# Antibody Fv replacements against an HSR domain-containing protein

Target, an HSR domain-containing protein: MNVHEEIERLKYQMKLMRTIISKDEFPFYLFLLDHDFTEQQTRALHDVLYILNHRMKGTAAARDEHSISFYNAKVADIKLRNSLFSSPNHPLFSDAPPSYREFAAYASAVVPQDVNPDYLLMALNNQGVYPELCQLLLSQK

Starting Fv, numbered sequentially along each chain: VH: QVQLVQSGAEVKKPGASVKVSCKAFGYTFTSYYIHWVRQAPGQGLEWVGWIDPGKGETNYAQKFQGRVTMTRDTSISTAYMELSRLRSDDTAVYYCARSYTFLISFDIWGQGTMVTVSS VL: DIQMTQSPSSVSASVGDRVTIACRASESIFNALNWYQQRPGKAPQLLIWAARLLESGVPSRFSGSGSGTDFTLTINSLQPEDFATYYCQQGEGLPATFGGGTKLEIK

Predicted structure:
């Protein structure tokens, strides 16, 4: 079986899998498919969401030595994987509360160019991916 | 309504100083940076510097270092730019503009203050 | 300092035309590129921020694209009120720097 035949078979299998996915249960996963996110783009989006969510929790976040060390390691890993955030004082890693416009700026840099940040937040919220953060950001727009 | 309102036009002689004010309305003054941008007649836009109104921290373009001072009074939501040792080539419209802390993007501009330096 | 090169310096166009304006940064600014419109005697007004995000109240005939070093502003179906000077500006680092401007004139 040549590469073209394998690609056509995979396309058919993906079409079948899409027909069984419920839009009501998995709006975010379908959003990723509809906009052709790569794995790297999806990971970068989750990195932004993780950090903004941590900032939203503020002083409510765990402050023991292990929690701080884990967070710092996550920050270092994100900076190594994405040059956009590698600056020593990049605002993503500040202590400030997150804002909608900040999210929109970061998301638009790391996700496919046709993605509207508002619809992305709605899809995340509707699937329960960082729902408190999504609700906060949507209330600010 | 979110807006920045600047002081009126100034005419100065070479060697003098000018102080331009920029009063903020309709938003939390300390949550945004204030930048100063000038435009000589018929010319493009040139960044002069910025101030963090919350901390009072400043950053000036190298060309203006030693001649410009940016201050603010948070009690009246007002930023100031003072330019000393004026020269004829300082003749320009001076704008204040606010920016986000995470992206230097000027979403609100003052109306501009014409500063004319002539003998 | 990050230099911004804007082209063309002027464009002559008719109402209804599609106009594109290019902006190039001397190093990567990721998506930190803003577009401004300035009408004669007025302050600049933000049109597009973060390369492609339309500012509130700006007509949808304006669009921005690009990332890294090369950026474009497009005006579809030019209107009489669009005849103005346009500036790009990088928001990645200090000092903030502007393109030289593009004057859009009616043909």
């Amino acid at each position: 079986m040549n590469v073209h035949e394998e690609i056509e078979r995979l396309k058919y299998q993906m079409k079948l899998m899409r027909t069984i996915i419920s839009k009501d249960e998995f709006p975010f996963y379908l959003f990723l498919l509809d906009h052709d996110f790569t794995e790297q783009q999806t990971r970068a989006l989750h990195d932004v969401l993780y950090i903004l969510n941590h900032r939203m929790k503020g002083t409510a976040a765990a402050r023991d030595e292990h929690s701080i060390s884990f967070y710092n390691a996550k920050v270092a890993d994100i900076k190594l994987r994405n040059s956009l955030f590698s600056s020593p004082n990049h605002p993503l890693f500040s202590d400030a509360p997150p804002s909608y416009r900040e999210f929109a700026a970061y998301a638009s840099a790391v996700v496919p160019q046709d993605v509207n940040p508002d619809y992305l937040l709605m899809a995340l919220n509707n699937q329960g991916v960082y729902p408190e953060l999504c609700q906060l950001l949507l209330s600010q727009k | 309504q979110v807006q920045l309102v600047q002081s009126g036009a100034e005419v100065k002689k070479p060697g003098a100083s000018v102080k331009v004010s920029c009063k903020a309305f309709g938003y939390t003054f300390t949550s945004y940076y204030i930048h100063w941008v000038r435009q000589a007649p018929g010319q493009g836009l040139e960044w002069v510097g910025w101030i963090d109104p919350g901390k009072g921290e400043t950053n000036y373009a190298q060309k203006f270092q030693g001649r410009v001072t940016m201050t603010r009074d948070t009690s009246i939501s007002t930023a100031y730019m003072e330019l000393s040792r004026l020269r004829s080539d300082d003749t320009a419209v001076y704008y204040c503009a606010r920016s986000y802390t995470f992206l230097i993007s000027f979403d609100i501009w003052g109306q501009g203050t014409m500063v004319t330096v002539s003998s | 300092d990050i230099q911004m090169t804007q082209s063309p310096s002027s464009v002559s166009a008719s109402v209804g035309d599609r106009v594109t304006i290019a902006c190039r940064a001397s190093e990567s600014i990721f998506n930190a590129l803003n577009w401004y419109q300035q009408r004669p005697g007025k302050a600049p007004q933000l049109l597009i921020w973060a390369a492609r995000l339309l500012e509130s109240g700006v007509p949808s005939r304006f669009s921005g694209s690009g990332s890294g070093t090369d950026f474009t502003l497009t005006i579809n179906s030019l209107q009489p009120e669009d005849f103005a000077t346009y500036y790009c500006q990088q928001g990645e680092g200090l000092p903030a720097t502007f393109g030289g401007g593009t004057k859009l004139e009616i043909k």

All structures and binding outcomes here are computed predictions, not assay measurements.

## Heavy CDR-H3 and light CDR-L2

Heavy S105D underperforms the starting design in silico, so the start remains the parent. Heavy Ser105 has no stable contact with the target, and the aspartate mutant cannot be placed reliably, leaving the contacts unable to explain the drop.

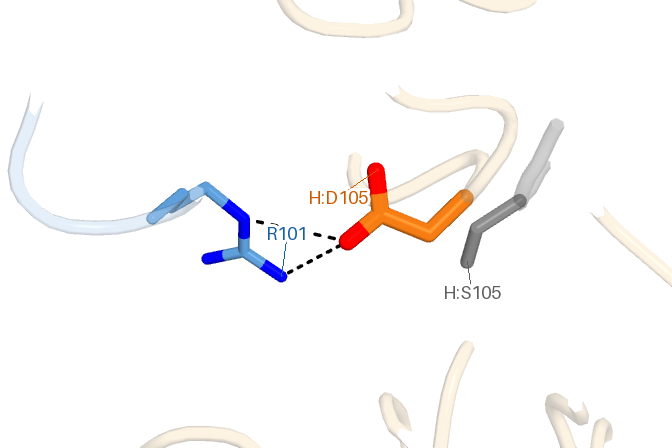
Heavy S105D beside target Arg101, with the old side chain gray, the new one orange and target residues blue. Each close-up shows one of several predicted models, with close polar atoms joined by dashes; a bond that most other predictions lack is treated as absent in the text.

Heavy F102Q ranks better and becomes the parent. The phenylalanine lies against target Pro91, Arg101, Glu102 and Ala105, of which glutamine keeps Pro91 and Glu102. Meanwhile, heavy Leu103 comes to rest on target Arg101, and light Trp49 reaches target Ala104. A flexible, polar side chain may suit this partly charged spot better than a ring, while letting its neighbors settle in.

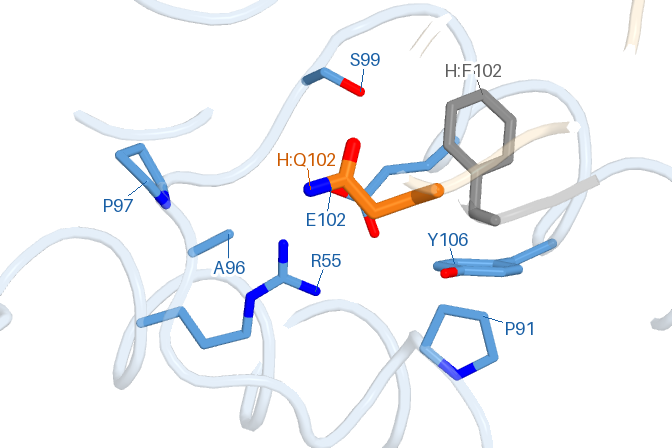
Heavy F102Q among target Pro91, Ser99, Glu102 and Tyr106.

With heavy L103I, predicted affinity is far lower, and leucine stays. Heavy Leu103 lies against target Arg101 and Ala105, whereas the mutant has no dependable binding geometry. The two side chains are equal in size, so branching next to the backbone may be what disturbs the fit.

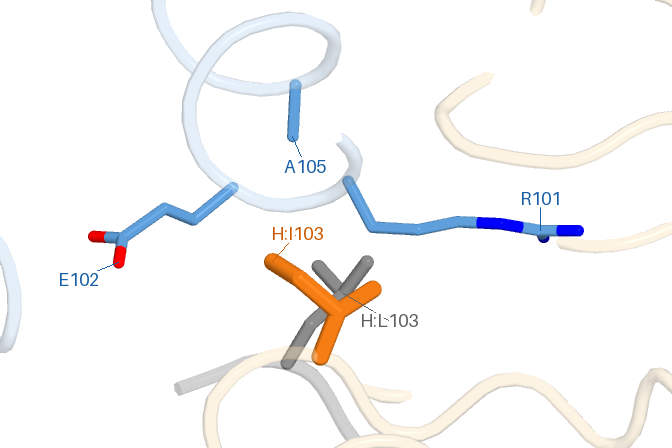
Heavy L103I with target Arg101, Glu102 and Ala105.

Light L53Y is computed to be strongly unfavorable and is set aside. Light Leu53 nestles against target Ala104, Ser108 and Pro117. The mutant's placement is uncertain, but a long, rigid phenol plausibly needs more room than this patch offers.

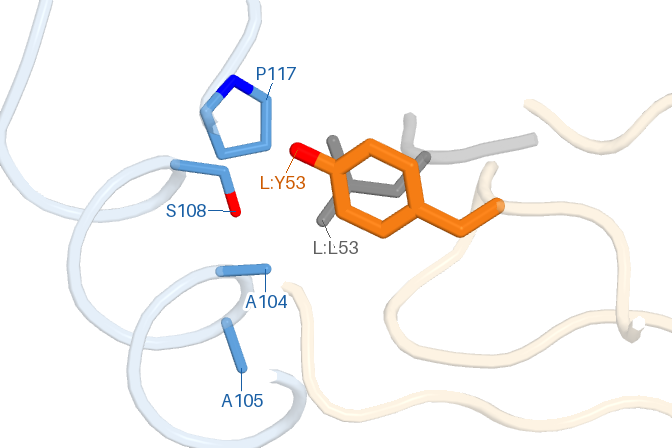
Light L53Y facing target Ala104, Ala105, Ser108 and Pro117.

Heavy Y100D outperforms the parent by a wide margin in silico and is carried forward. The tyrosine leans on target Arg101; the aspartate instead hydrogen-bonds to target Ser99. Heavy Gln102 also gains a hydrogen bond to target Ser94, heavy Asp107 meets target Arg101, and light Trp49 extends onto target Tyr100. A small acceptor with a negative charge near the arginine seems to suit this site, although the surrounding adjustments may share in the gain.

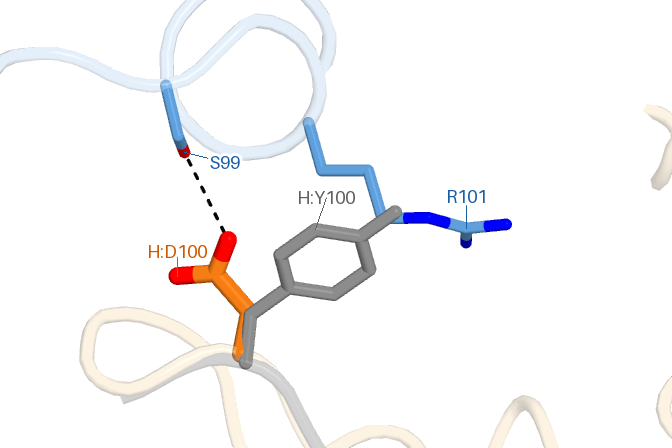
Heavy Y100D next to target Ser99 and Arg101.

## The light-chain loops and heavy position 102

Light F30V leaves predicted affinity about unchanged, and the parent keeps phenylalanine. Both side chains touch target Leu84, suggesting that a modest hydrophobic group is enough at this CDR-L1 position.

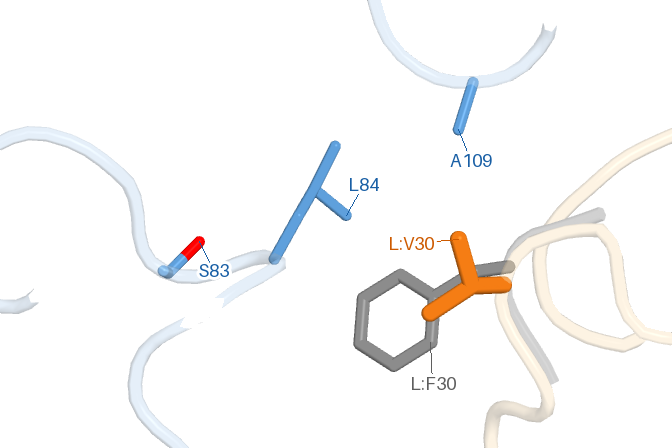
Light F30V with target Ser83, Leu84 and Ala109.

Heavy Q102Y ranks far worse, so glutamine is retained. Heavy Gln102 fits against target Pro91 and Glu102 and hydrogen-bonds to target Ser94, while the tyrosine mutant yields no trustworthy complex. Together with the earlier phenylalanine, this suggests that aromatic bulk is a poor match here, even with a hydroxyl attached.

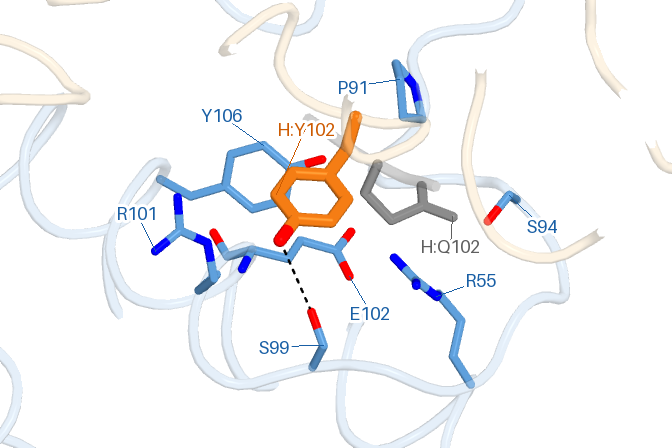
Heavy Q102Y amid target Pro91, Ser94, Arg101 and Glu102.

For light E55R, predicted affinity is much lower, and the parent stands. Light Glu55 forms a salt bridge with target Arg101. Reversing the charge would remove that attraction and bring like charges together, a likely cause even though the mutant's own geometry is unresolved.

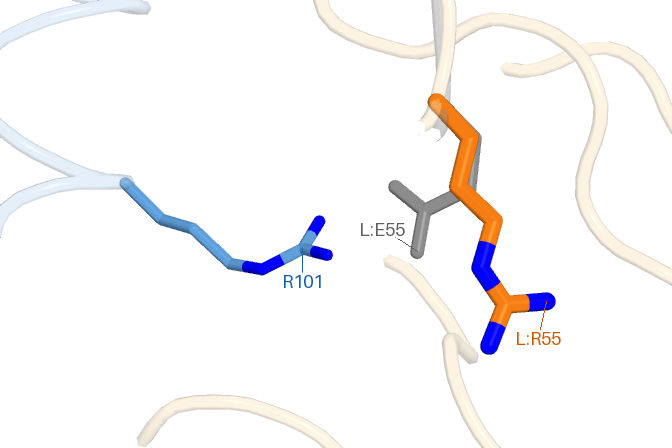
Light E55R, laid onto the parent's pose, beside target Arg101.

Heavy Q102T is computed to be unfavorable and is not kept. Threonine preserves glutamine's contacts with target Pro91 and Glu102 but loses the hydrogen bond to target Ser94. Polarity alone appears insufficient: the side chain probably also needs the length to reach that loop serine.

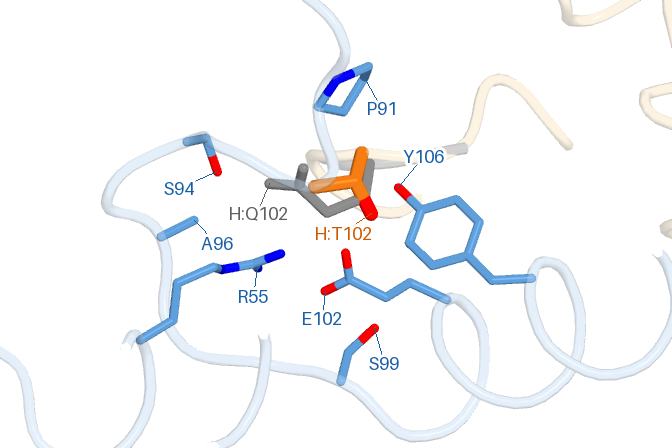
Heavy Q102T near target Pro91, Ser94, Glu102 and Tyr106.

## Heavy position 100 and the light framework

Heavy D100W underperforms severely in silico, leaving aspartate in place. The replacement removes the carboxylate that bonds to target Ser99, and no reliable arrangement emerges for the mutant. As with tyrosine, a large ring seems a poor substitute for a compact acid.

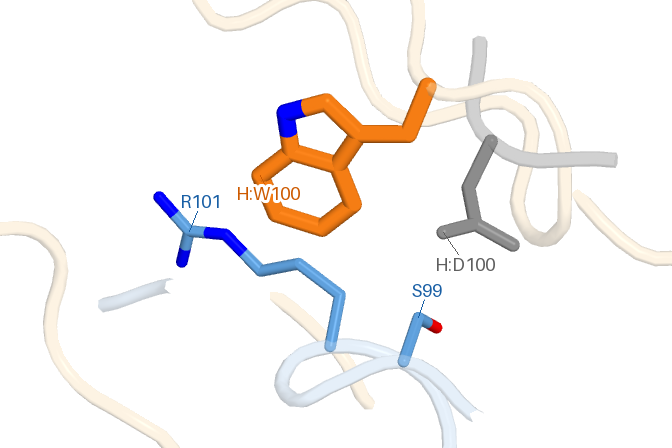
Heavy D100W alongside target Ser99 and Arg101.

Light W49Q ranks much worse and is dropped. This framework tryptophan spreads across target Tyr100, Arg101 and Ala104. Glutamine exchanges that coverage for hydrogen bonds to the backbone and side chain of target Arg101. Such bonds compete with water and apparently cannot repay the loss of the broad indole surface.

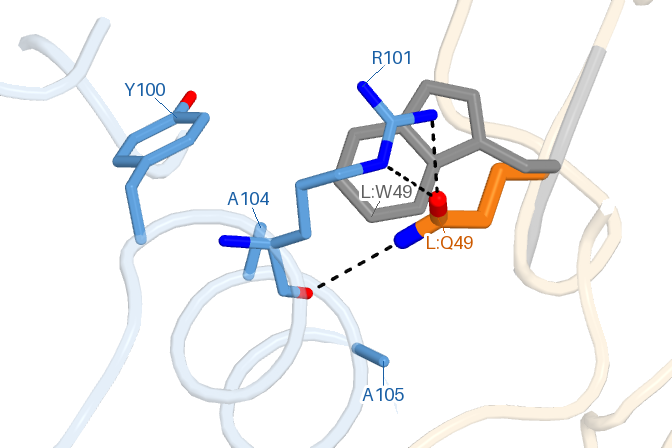
Light W49Q against target Tyr100, Arg101, Ala104 and Ala105.

Heavy D100P is computed to be highly unfavorable, so the parent is unchanged. Proline touches target Arg101, as tyrosine does, but lacks aspartate's hydrogen bond to target Ser99. Small size is therefore unlikely to be enough; the bond, the charge or both seem to matter. Proline may also constrain the loop.

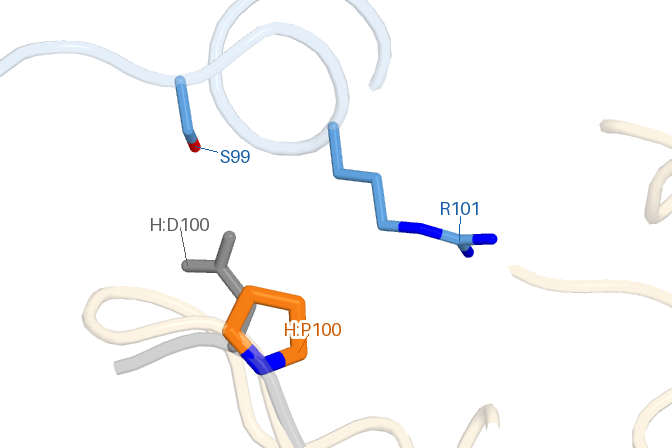
Heavy D100P with target Ser99 and Arg101.

## Light CDR-L2 and heavy position 105

The light R52L mutant has lower predicted affinity and is not carried forward. Light Arg52 rests on target Ser108 and Gln113 and hydrogen-bonds to the backbone of target Gln113 and Val115. Leucine, with no side-chain donor, keeps only the packing against Gln113. Light Asn31 and Leu53 also lose their hold on target Ser108, so the arginine may steady this whole region.

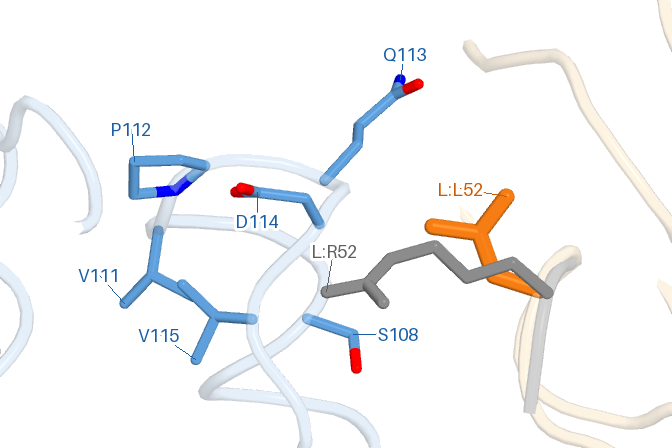
Light R52L by target Ser108 and the stretch from Val111 to Val115.

Heavy S105D, now made in the current parent, outperforms it in silico and is adopted. Where serine has no lasting target contact, aspartate forms a salt bridge with target Arg101, and heavy Asp107 gives up its contact with that arginine. The same replacement ranks worse in the starting design. Heavy F102Q and Y100D may have arranged the loop so that the charges can pair, but neither is tested alone with it.

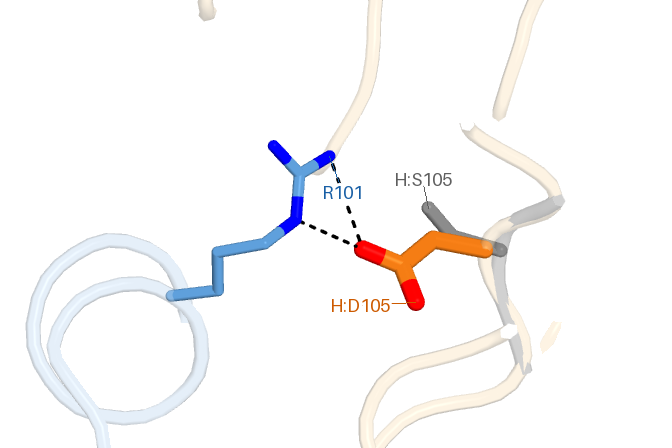
Heavy S105D in the current parent, with target Arg101.

Light R52D ranks worse, and arginine remains. In this parent, light Arg52 also hydrogen-bonds to the side chain of target Gln113, in addition to its packing and backbone bonds. Aspartate only grazes target Ser108 and Gln113, and light Asn31 again loses its bond to target Ser108. Both replacements here point to a need for a long hydrogen-bond donor.

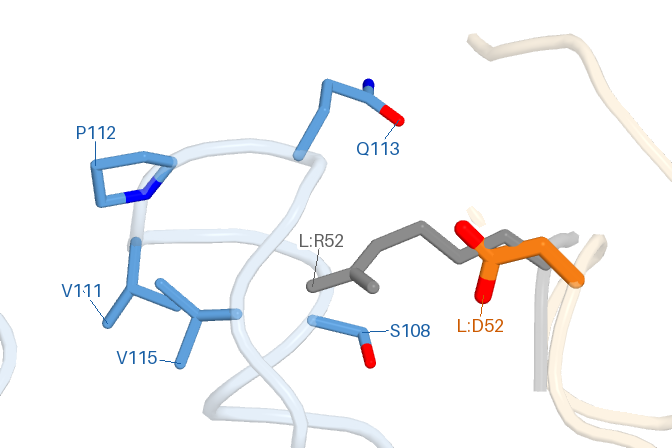
Light R52D opposite target Ser108, Gln113 and Val115.

Light A50V gives far lower predicted affinity and is discarded. Valine sits on target Ala105 just as alanine does, but light Asn31 loses its hydrogen bond to target Ser108, and light Arg52 and Leu53 no longer lie against that serine. The extra methyl groups probably act as a wedge, holding the neighboring residues off the helix.

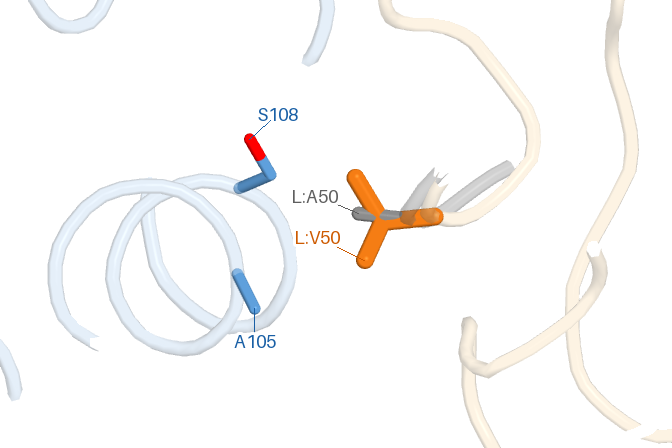
Light A50V facing target Ala105 and Ser108.

## The whole interface

The best design overall carries heavy Y100D, F102Q and S105D with an unchanged light chain. It ranks far better than the start, and its interface is predicted with confidence.

Final sequence: VH: QVQLVQSGAEVKKPGASVKVSCKAFGYTFTSYYIHWVRQAPGQGLEWVGWIDPGKGETNYAQKFQGRVTMTRDTSISTAYMELSRLRSDDTAVYYCARSDTQLIDFDIWGQGTMVTVSS VL: DIQMTQSPSSVSASVGDRVTIACRASESIFNALNWYQQRPGKAPQLLIWAARLLESGVPSRFSGSGSGTDFTLTINSLQPEDFATYYCQQGEGLPATFGGGTKLEIK

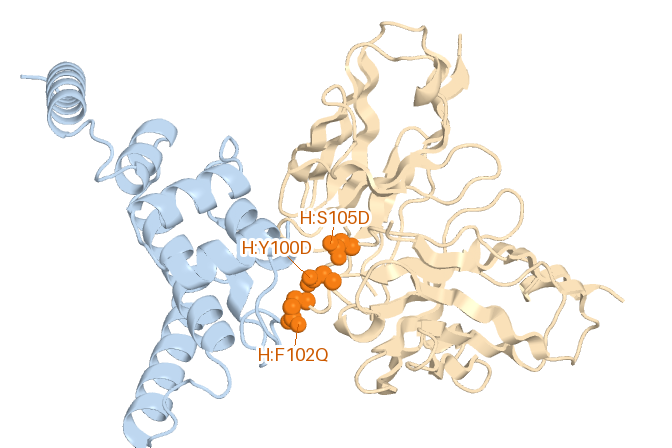
The final complex, with the target pale blue, the binder pale orange and the side chains that differ from the start as orange spheres.

The predictions favor a binder that surrounds target Arg101 with both charge and packing: acids at light 55 and heavy 105, a broad tryptophan at light 49 and leucine at heavy 103. The acid at heavy 105 helps only in the background containing heavy Asp100 and Gln102. Those positions favor polar side chains of suitable reach, a short acid for target Ser99 and a longer amide for target Ser94.

Around target Ala105 and Ser108, the models prefer a close fit, with a small alanine at light 50, leucine at light 53 and the hydrogen bond from light Asn31 preserved. Light 52 is best served by a long donor that reaches the backbone of target Gln113 and Val115. Light 30 is more tolerant, accepting phenylalanine or valine.

The predictions disfavor aromatic rings at heavy 100, heavy 102 and light 53, proline at heavy 100, and beta-branched residues at heavy 102, heavy 103 and light 50. They also argue against a positive charge at light 55, shortening light Arg52, or trading the packing of light Trp49 for hydrogen bonds.